# Side-chain swaps in a nanobody against L-rhamnose mutarotase

The starting design is a nanobody modelled against L-rhamnose mutarotase from Clostridia.

Target: MERVAFRLKLRPGKKEEYKKMHDEIWPEMLAVLAEAKISNYTIWCSGDDLFGYYEVPDRNHSNRVLASSPVIARWNEVMANIYYPDIDPETGTVREMELMFKYNLTE

Starting nanobody: QVQLVESGGGLVQSGDSLRLSCTASGRFISRNIMGWYRQAPGKRRELVADIGPGGDTRYADSVKGRFTISRDNTKDTVYLQMNSLKPEDTAVYYCNAFDGMAFLVYWGKGTQVTVSS

Co-folded model of the target and the binder:
Amino acid sequence: MERVAFRLKLRPGKKEEYKKMHDEIWPEMLAVLAEAKISNYTIWCSGDDLFGYYEVPDRNHSNRVLASSPVIARWNEVMANIYYPDIDPETGTVREMELMFKYNLTE
Amino acid sequence: QVQLVESGGGLVQSGDSLRLSCTASGRFISRNIMGWYRQAPGKRRELVADIGPGGDTRYADSVKGRFTISRDNTKDTVYLQMNSLKPEDTAVYYCNAFDGMAFLVYWGKGTQVTVSS
Repeated sequence: MERVAFRLKLRPGKKEEYKKMHDEIWPEMLAVLAEAKISNYTIWCSGDDLFGYYEVPDRNHSNRVLASSPVIARWNEVMANIYYPDIDPETGTVREMELMFKYNLTE
Repeated sequence: QVQLVESGGGLVQSGDSLRLSCTASGRFISRNIMGWYRQAPGKRRELVADIGPGGDTRYADSVKGRFTISRDNTKDTVYLQMNSLKPEDTAVYYCNAFDGMAFLVYWGKGTQVTVSS
């Protein structure tokens, strides 16, 4: 199981719109998330900072599903007016978040 | 595969203007946040400006009031109008595209801007 954490920054005044888009998430978006095998997906907000976390068995598979989806393209078009990119200026890639602690239950 | 191609760089004098262009294929620019970054020798890459599909813009403090980012979706092109250029604006200027859901960033190869005093 691979674990992905990401950050985004809201454009000013867009927090309520961001929440509404997810509360009323398109059924076809849920279908894409299922096709990508994304699970345990949570998004958190503090001020204008967004933090997300999700799990996938295979990041290469999920990235291919998301990158080729017309549903994701439509979603991105709407959502891009709500947040800023969070690009790491040193690497030129999406800002990586390091896993700093993992506690496993003996199950 | 998306390719971003920058043009419009060159050598100019302080106070001059330049207009950079970045062209993509496949109607890519209309769907994504597009941006301009720059990297001067010995410095890290920094944001200059970006623009969302709905036209929302952001500028670095160092260029605010002098630079303008714009897009023309009919030409699949994003522009950076740079006015009142200063020697400290000397850098390689990179166009990029940010796809937040696919977690992908696409970069152009850059165009050199050199501003002499």

Numbering is sequential along each chain, without an antibody scheme. Structures and effects on binding all come from computation, not measurement.

The nanobody leans on its CDR3 loop. Its Phe98 lies against the target's Leu8, Tyr83, Pro85, Ile87 and Val94, its Met101 against helical Ile72, Trp75 and Asn76, and its Phe103 against Phe6 and Val94. CDR1 and CDR2 meet the target around Ala80, while framework Arg44 forms a salt bridge with target Glu90. Each round alters the best design so far.

## Round 1: Arg58→Leu

What does leucine do at this CDR2 position?

Result: It is predicted to impair binding. Arg58 rests against target Tyr84, and with leucine the complex cannot be modelled reliably, leaving the cause unclear.

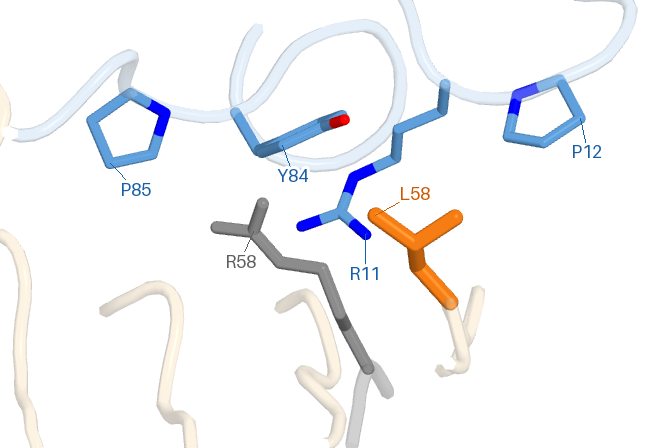
Arg58→Leu near target Arg11 and Tyr84, with the old side chain gray, the new one orange and target residues blue. In every panel, a dashed line is a polar contact in that particular model; the text goes by what most predictions agree on, which may be fewer bonds.

## Round 2: Asp50→Ala + Pro53→Trp

How does CDR2 take one smaller and one larger residue?

Result: Predicted binding is weaker. Asp50 only grazes target Tyr84 and Pro85, while Pro53 sits against Ala80. No dependable pose emerges, though tryptophan may crowd the target helix.

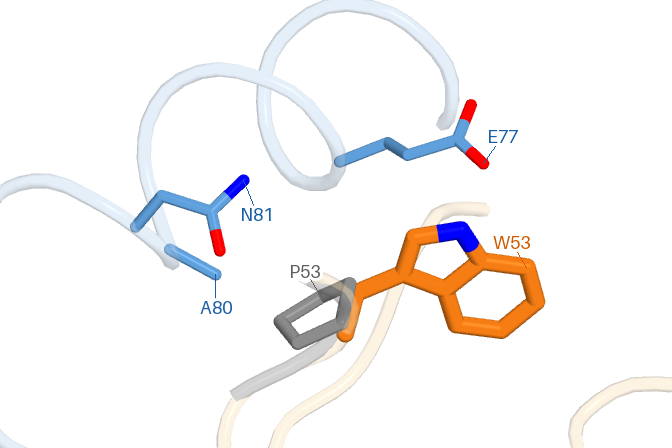
Pro53→Trp, overlaid on the earlier pose, by target Glu77, Ala80 and Asn81.

## Round 3: Arg58→Ile

What about isoleucine here?

Result: Predicted binding is about the same, and the swap is not kept. Ile58 retains target Tyr84 and adds Pro12, while other contacts shift. Arginine's charge seems dispensable, but the contacts do not explain why leucine differs.

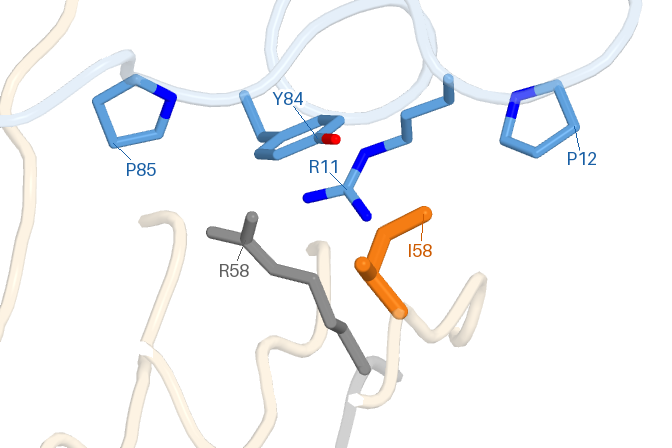
Arg58→Ile beside target Pro12 and Tyr84.

## Round 4: Asp50→Gly + Leu104→Gly

What follows from a glycine in both CDR2 and CDR3?

Result: The predicted effect is negative. Asp50 is peripheral, Leu104 only brushes target Ala67 and Val94, and the variant's placement is uncertain. Added backbone flexibility could be the cost.

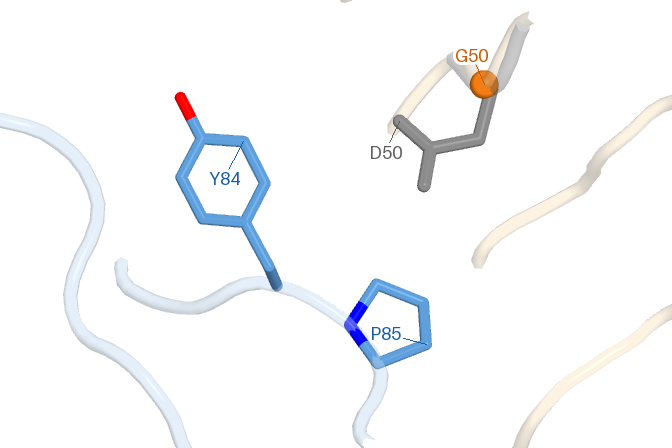
Asp50→Gly, overlaid on the earlier pose, near target Tyr84 and Pro85.

## Round 5: Gly52→Asp + Gly100→Lys

How do two charges fare in place of glycines?

Result: The pair is inferior by the score. CDR2's Gly52 skims target Arg11 and Asn81, and CDR3's Gly100 skims Tyr83. Without a trustworthy pose, the reason stays open.

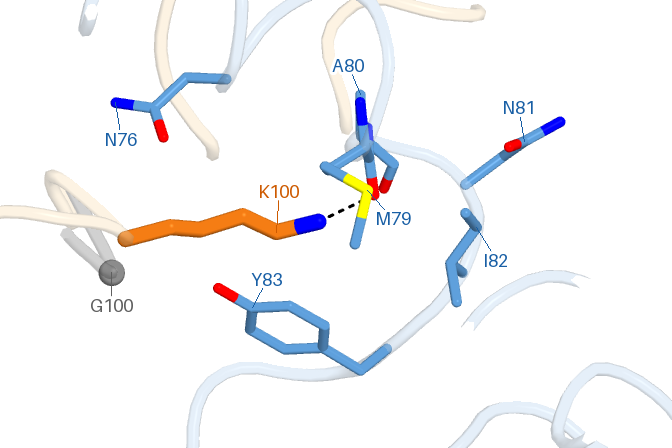
Gly100→Lys near target Asn76, Ala80 and Tyr83.

## Round 6: Phe98→Lys + Gly100→Phe

What if CDR3's phenylalanine moves along and lysine takes its place?

Result: This is predicted to impair binding, and the pose is unresolved. Phe98 covers a largely hydrophobic target patch including Tyr83, Pro85 and Val94, probably a poor home for a charge. Phe100 may also contribute.

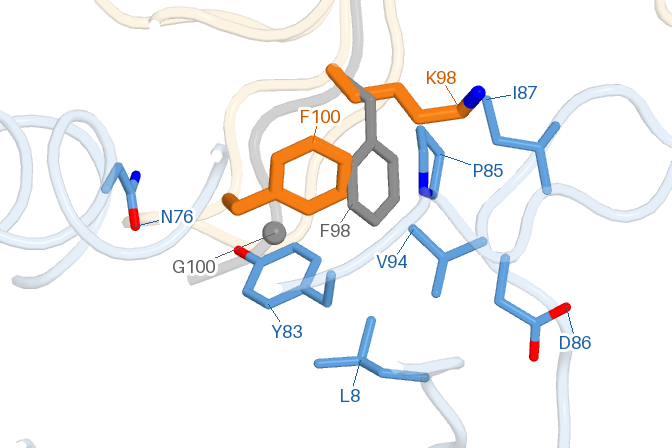
Phe98→Lys + Gly100→Phe, overlaid on the earlier pose, by target Tyr83, Pro85 and Val94.

## Round 7: Arg31→Trp + Gly100→His

Do rings suit these CDR1 and CDR3 positions?

Result: Predicted binding weakens. Arg31 lightly meets target Ala73, Asn76 and Glu77. The variant has no reliable placement, but losing a positive charge near Glu77 or filling the space by Tyr83 could matter.

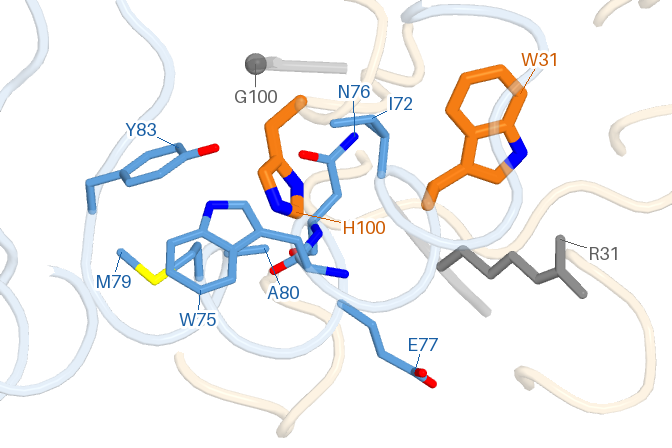
Arg31→Trp + Gly100→His, overlaid on the earlier pose, near target Asn76, Glu77 and Tyr83.

## Round 8: Arg58→Tyr

How does an aromatic residue compare with arginine?

Result: It is inferior by the score. Tyrosine could in principle stack on target Tyr84, but no convincing pose appears. Position 58 shows no simple preference for hydrophobic residues.

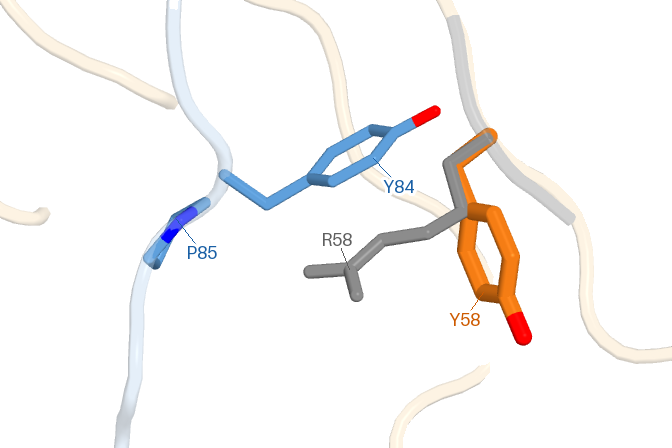
Arg58→Tyr, overlaid on the earlier pose, near target Tyr84 and Pro85.

## Round 9: Gly52→Thr + Gly55→Ile

What happens when two CDR2 glycines become branched residues?

Result: The predicted effect is positive, and both swaps carry forward. Thr52 touches target Ala80 and hydrogen-bonds to Asn81, which loses its bond to the binder's Gly54. Ile55 makes no lasting contact. In CDR1, Phe28 gains target Ser69, Pro70 and Ala73. Threonine's methyl and hydroxyl plausibly suit the site, but neither swap is tested alone.

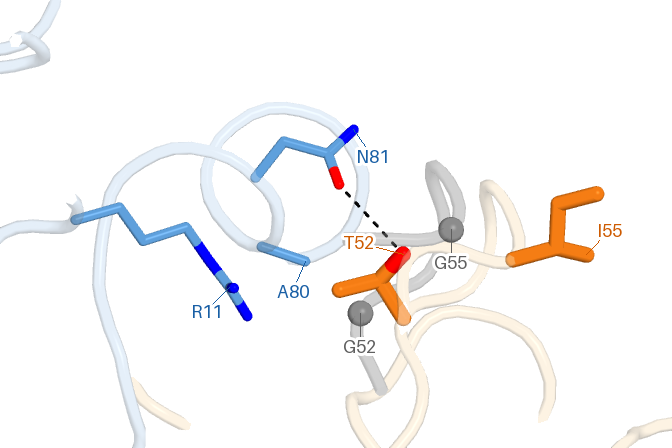
Gly52→Thr + Gly55→Ile near target Arg11, Ala80 and Asn81.

## Round 10: Phe28→Leu + Gly100→Pro

How do leucine in CDR1 and proline in CDR3 fare?

Result: Predicted binding is far weaker, with no credible pose. Leucine may cover the target's Pro70 region less well than Phe28's ring, or proline may distort CDR3 beside target Asn76 and Tyr83.

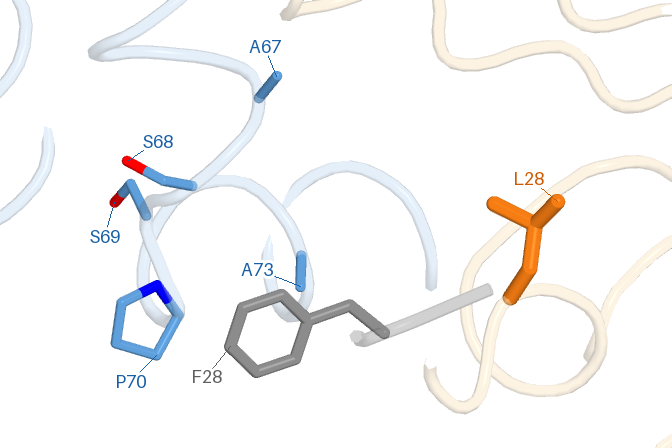
Phe28→Leu, overlaid on the earlier pose, by target Ser69, Pro70 and Ala73.

## Round 11: Phe103→Leu

What does an aliphatic side chain do here in CDR3?

Result: It is predicted to improve binding greatly and joins the best design so far. Leu103 meets the same target residues as phenylalanine: Phe6, Tyr54 and Val94. The binder's Thr52 even loses its hydrogen bond to target Asn81. The contacts do not explain the gain, though the smaller side chain may fit this hydrophobic site with less strain.

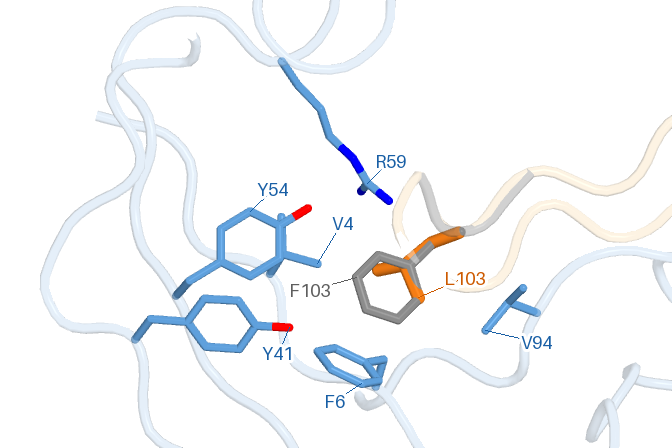
Phe103→Leu among target Phe6, Tyr54 and Val94.

## Round 12: Asp99→Glu + Leu104→Phe

What comes of enlarging two CDR3 residues?

Result: The pair is far inferior by the score. Asp99 hydrogen-bonds to target Asn76, which the longer Glu99 merely grazes. Phe104 keeps leucine's contact with target Asn63. The binder's Phe28 loses target Ser68, Ser69 and Pro70, and a new salt bridge from its Asp50 to target Arg11 apparently cannot compensate.

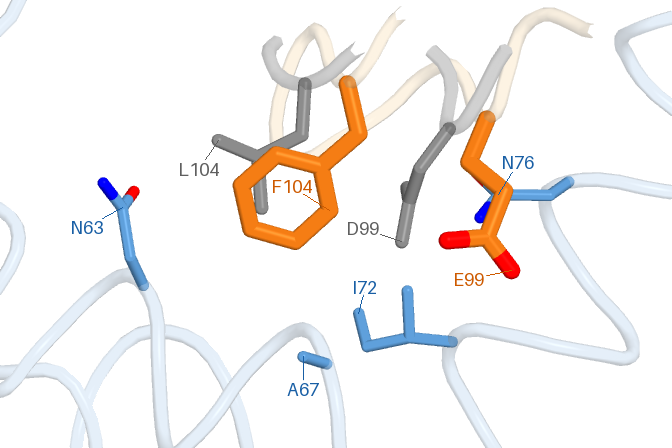
Asp99→Glu + Leu104→Phe near target Asn63 and Asn76.

## Round 13: Ala102→Pro + Leu104→Val

How does CDR3 respond to proline and valine?

Result: The predicted effect is negative. Pro102 keeps target Leu66 and adds Asn63, which the shorter Val104 no longer reaches. The binder's Phe28 again loses target Ser68 through Pro70, suggesting a shifted fit.

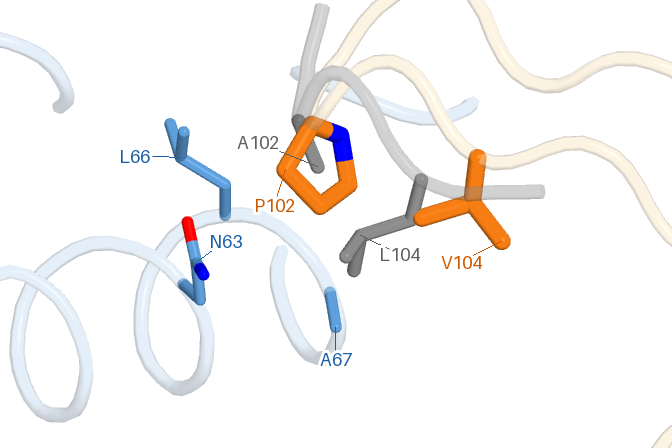
Ala102→Pro + Leu104→Val beside target Asn63 and Leu66.

## Round 14: Ile33→Asp

Does an acid suit this CDR1 position?

Result: It is predicted to impair binding. Ile33 touches target Ala80 and Pro85, whereas Asp33 keeps only Pro85. This nonpolar surface probably offers little in return for stripping water from a carboxylate.

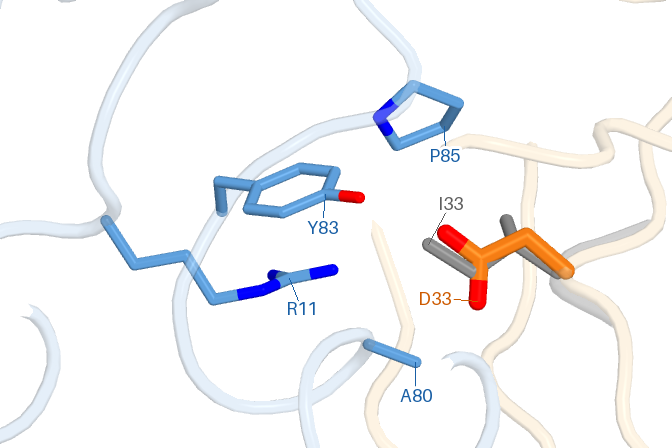
Ile33→Asp near target Ala80 and Pro85.

## Round 15: Ile33→Phe + Tyr106→Leu

What if CDR1 gains a ring and CDR3 loses one?

Result: Predicted binding is much weaker. Phe33 adds target Asn76, Met79 and Tyr83, while Leu106 drops tyrosine's faint contact with Ala67. The binder's Phe28 loses target Ser68 through Pro70. The bulkier residue 33 may displace CDR1, although either swap could be responsible.

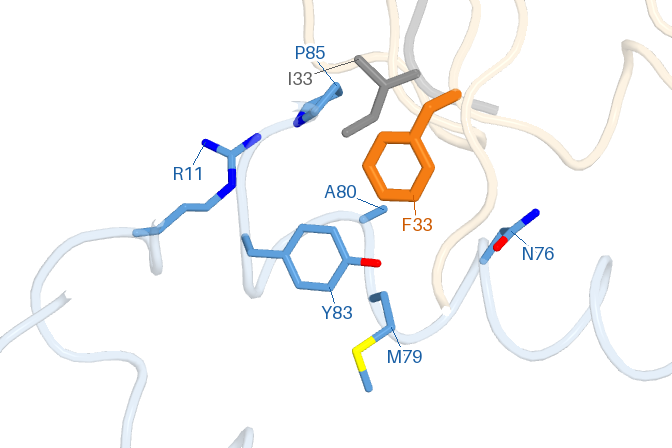
Ile33→Phe among target Asn76, Met79, Tyr83 and Pro85.

## Round 16: Ala102→Thr

How does threonine fare at this CDR3 position?

Result: It is inferior by the score. Like proline, it adds target Asn63 to the Leu66 contact, but the binder's Met101 loses its backbone hydrogen bond to target Asn76. Larger residues here may nudge the loop out of place.

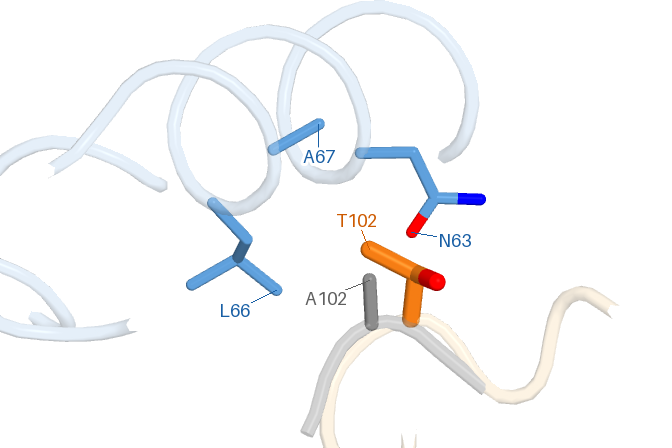
Ala102→Thr beside target Asn63 and Leu66.

## Round 17: Gly100→Gln + Met101→Asn

What do two amides do in CDR3?

Result: The predicted effect is strongly negative. Gln100 reaches target Leu8 and Tyr83. Asn101 keeps Ile72 and hydrogen-bonds to Asn76, but gives up methionine's contacts with target Met29, Tyr41 and Trp75. The binder's Phe28 also loses target Ser68 through Pro70. A short polar side chain likely leaves the hydrophobic pocket underfilled.

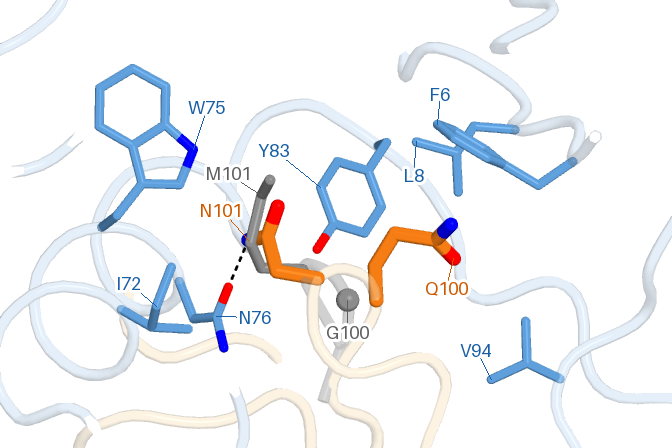
Gly100→Gln + Met101→Asn near target Ile72, Trp75, Asn76 and Tyr83.

## Round 18: Thr52→Asp + Asp56→Thr

What if CDR2's threonine and aspartate trade places?

Result: Predicted binding is weaker. Asp52 still touches target Ala80, and residue 56 exchanges a glancing contact with Asn81 for one with Arg11. These small shifts explain little, though both variants carrying Asp52 fare worse.

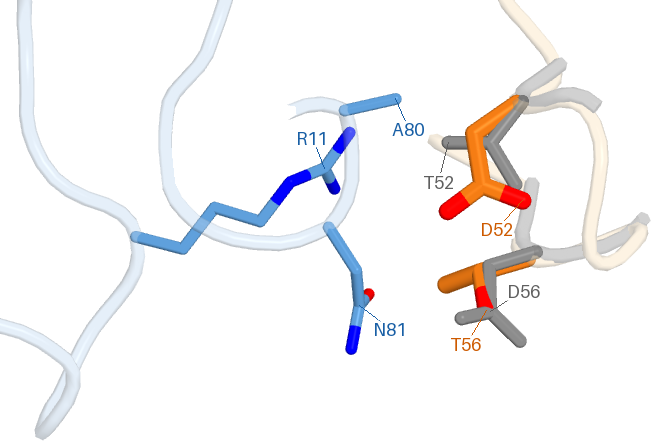
Thr52→Asp + Asp56→Thr near target Arg11, Ala80 and Asn81.

## Round 19: Arg31→Lys + Ile33→Leu

How do two conservative CDR1 swaps fare?

Result: They are predicted to improve binding, and both are kept. Lys31 loses target Arg74 but retains Ala73 and the Glu77 salt bridge, adding a backbone hydrogen bond with Glu77. Leu33 trades target Ala80 for Tyr84 and keeps Pro85. The binder's Asp50 pairs with target Arg11 and its Thr52 bonds to Asn81 again, although its Arg58 now lies near Arg11's like charge. CDR1 may sit more snugly, but the swaps cannot be credited separately.

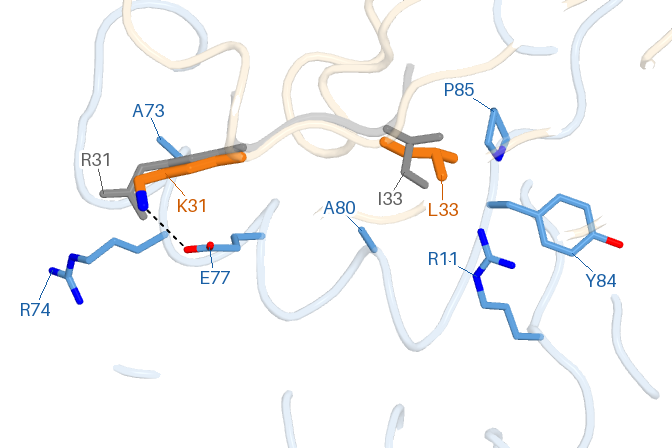
Arg31→Lys + Ile33→Leu by target Ala73, Glu77, Tyr84 and Pro85.

## What this target wants from a binder

The best design overall carries Arg31→Lys + Ile33→Leu + Gly52→Thr + Gly55→Ile + Phe103→Leu. Its predicted binding is far stronger than the start's, and its interface is modelled with confidence.

Final nanobody: QVQLVESGGGLVQSGDSLRLSCTASGRFISKNLMGWYRQAPGKRRELVADITPGIDTRYADSVKGRFTISRDNTKDTVYLQMNSLKPEDTAVYYCNAFDGMALLVYWGKGTQVTVSS

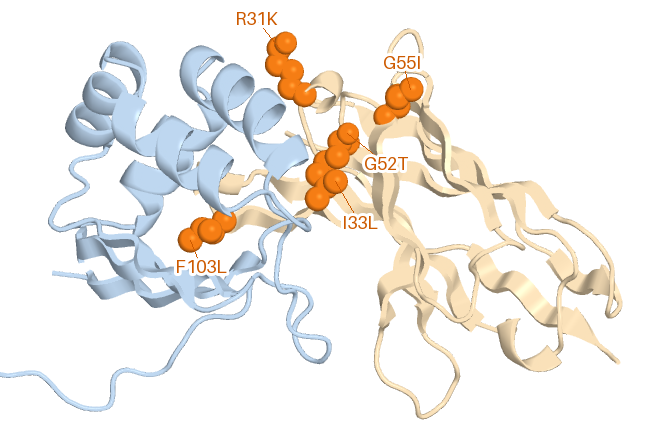
The final complex, with the target pale blue, the binder pale orange and side chains that differ from the start as orange spheres.

The predictions favor a hydrophobic CDR3 core: Phe98 on target Tyr83, Pro85 and Val94, Met101 against Met29, Ile72 and Trp75, and Leu103 against Phe6 and Val94. Leucine at 103 is the only gain traced to a single swap. In CDR1, they favor Phe28 over target Pro70 and a medium aliphatic residue at 33 beside Pro85.

Around this core, the favored design pairs binder Lys31 with target Glu77, Thr52 with Asn81, Asp99 with Asn76, Asp50 with Arg11 and Arg44 with Glu90. Framework Tyr37 and Trp107 cover target Ile87, though the framework is never varied.

The predictions argue against aspartate at binder position 33 and threonine at 102. More tentatively, since these swaps come in pairs, they disfavor replacing Gly100, putting polar residues at 98 or 101, an acid at 52 or a ring at 33. Extra local contacts are no guarantee of predicted gain, especially when the binder's Phe28 loses its hold.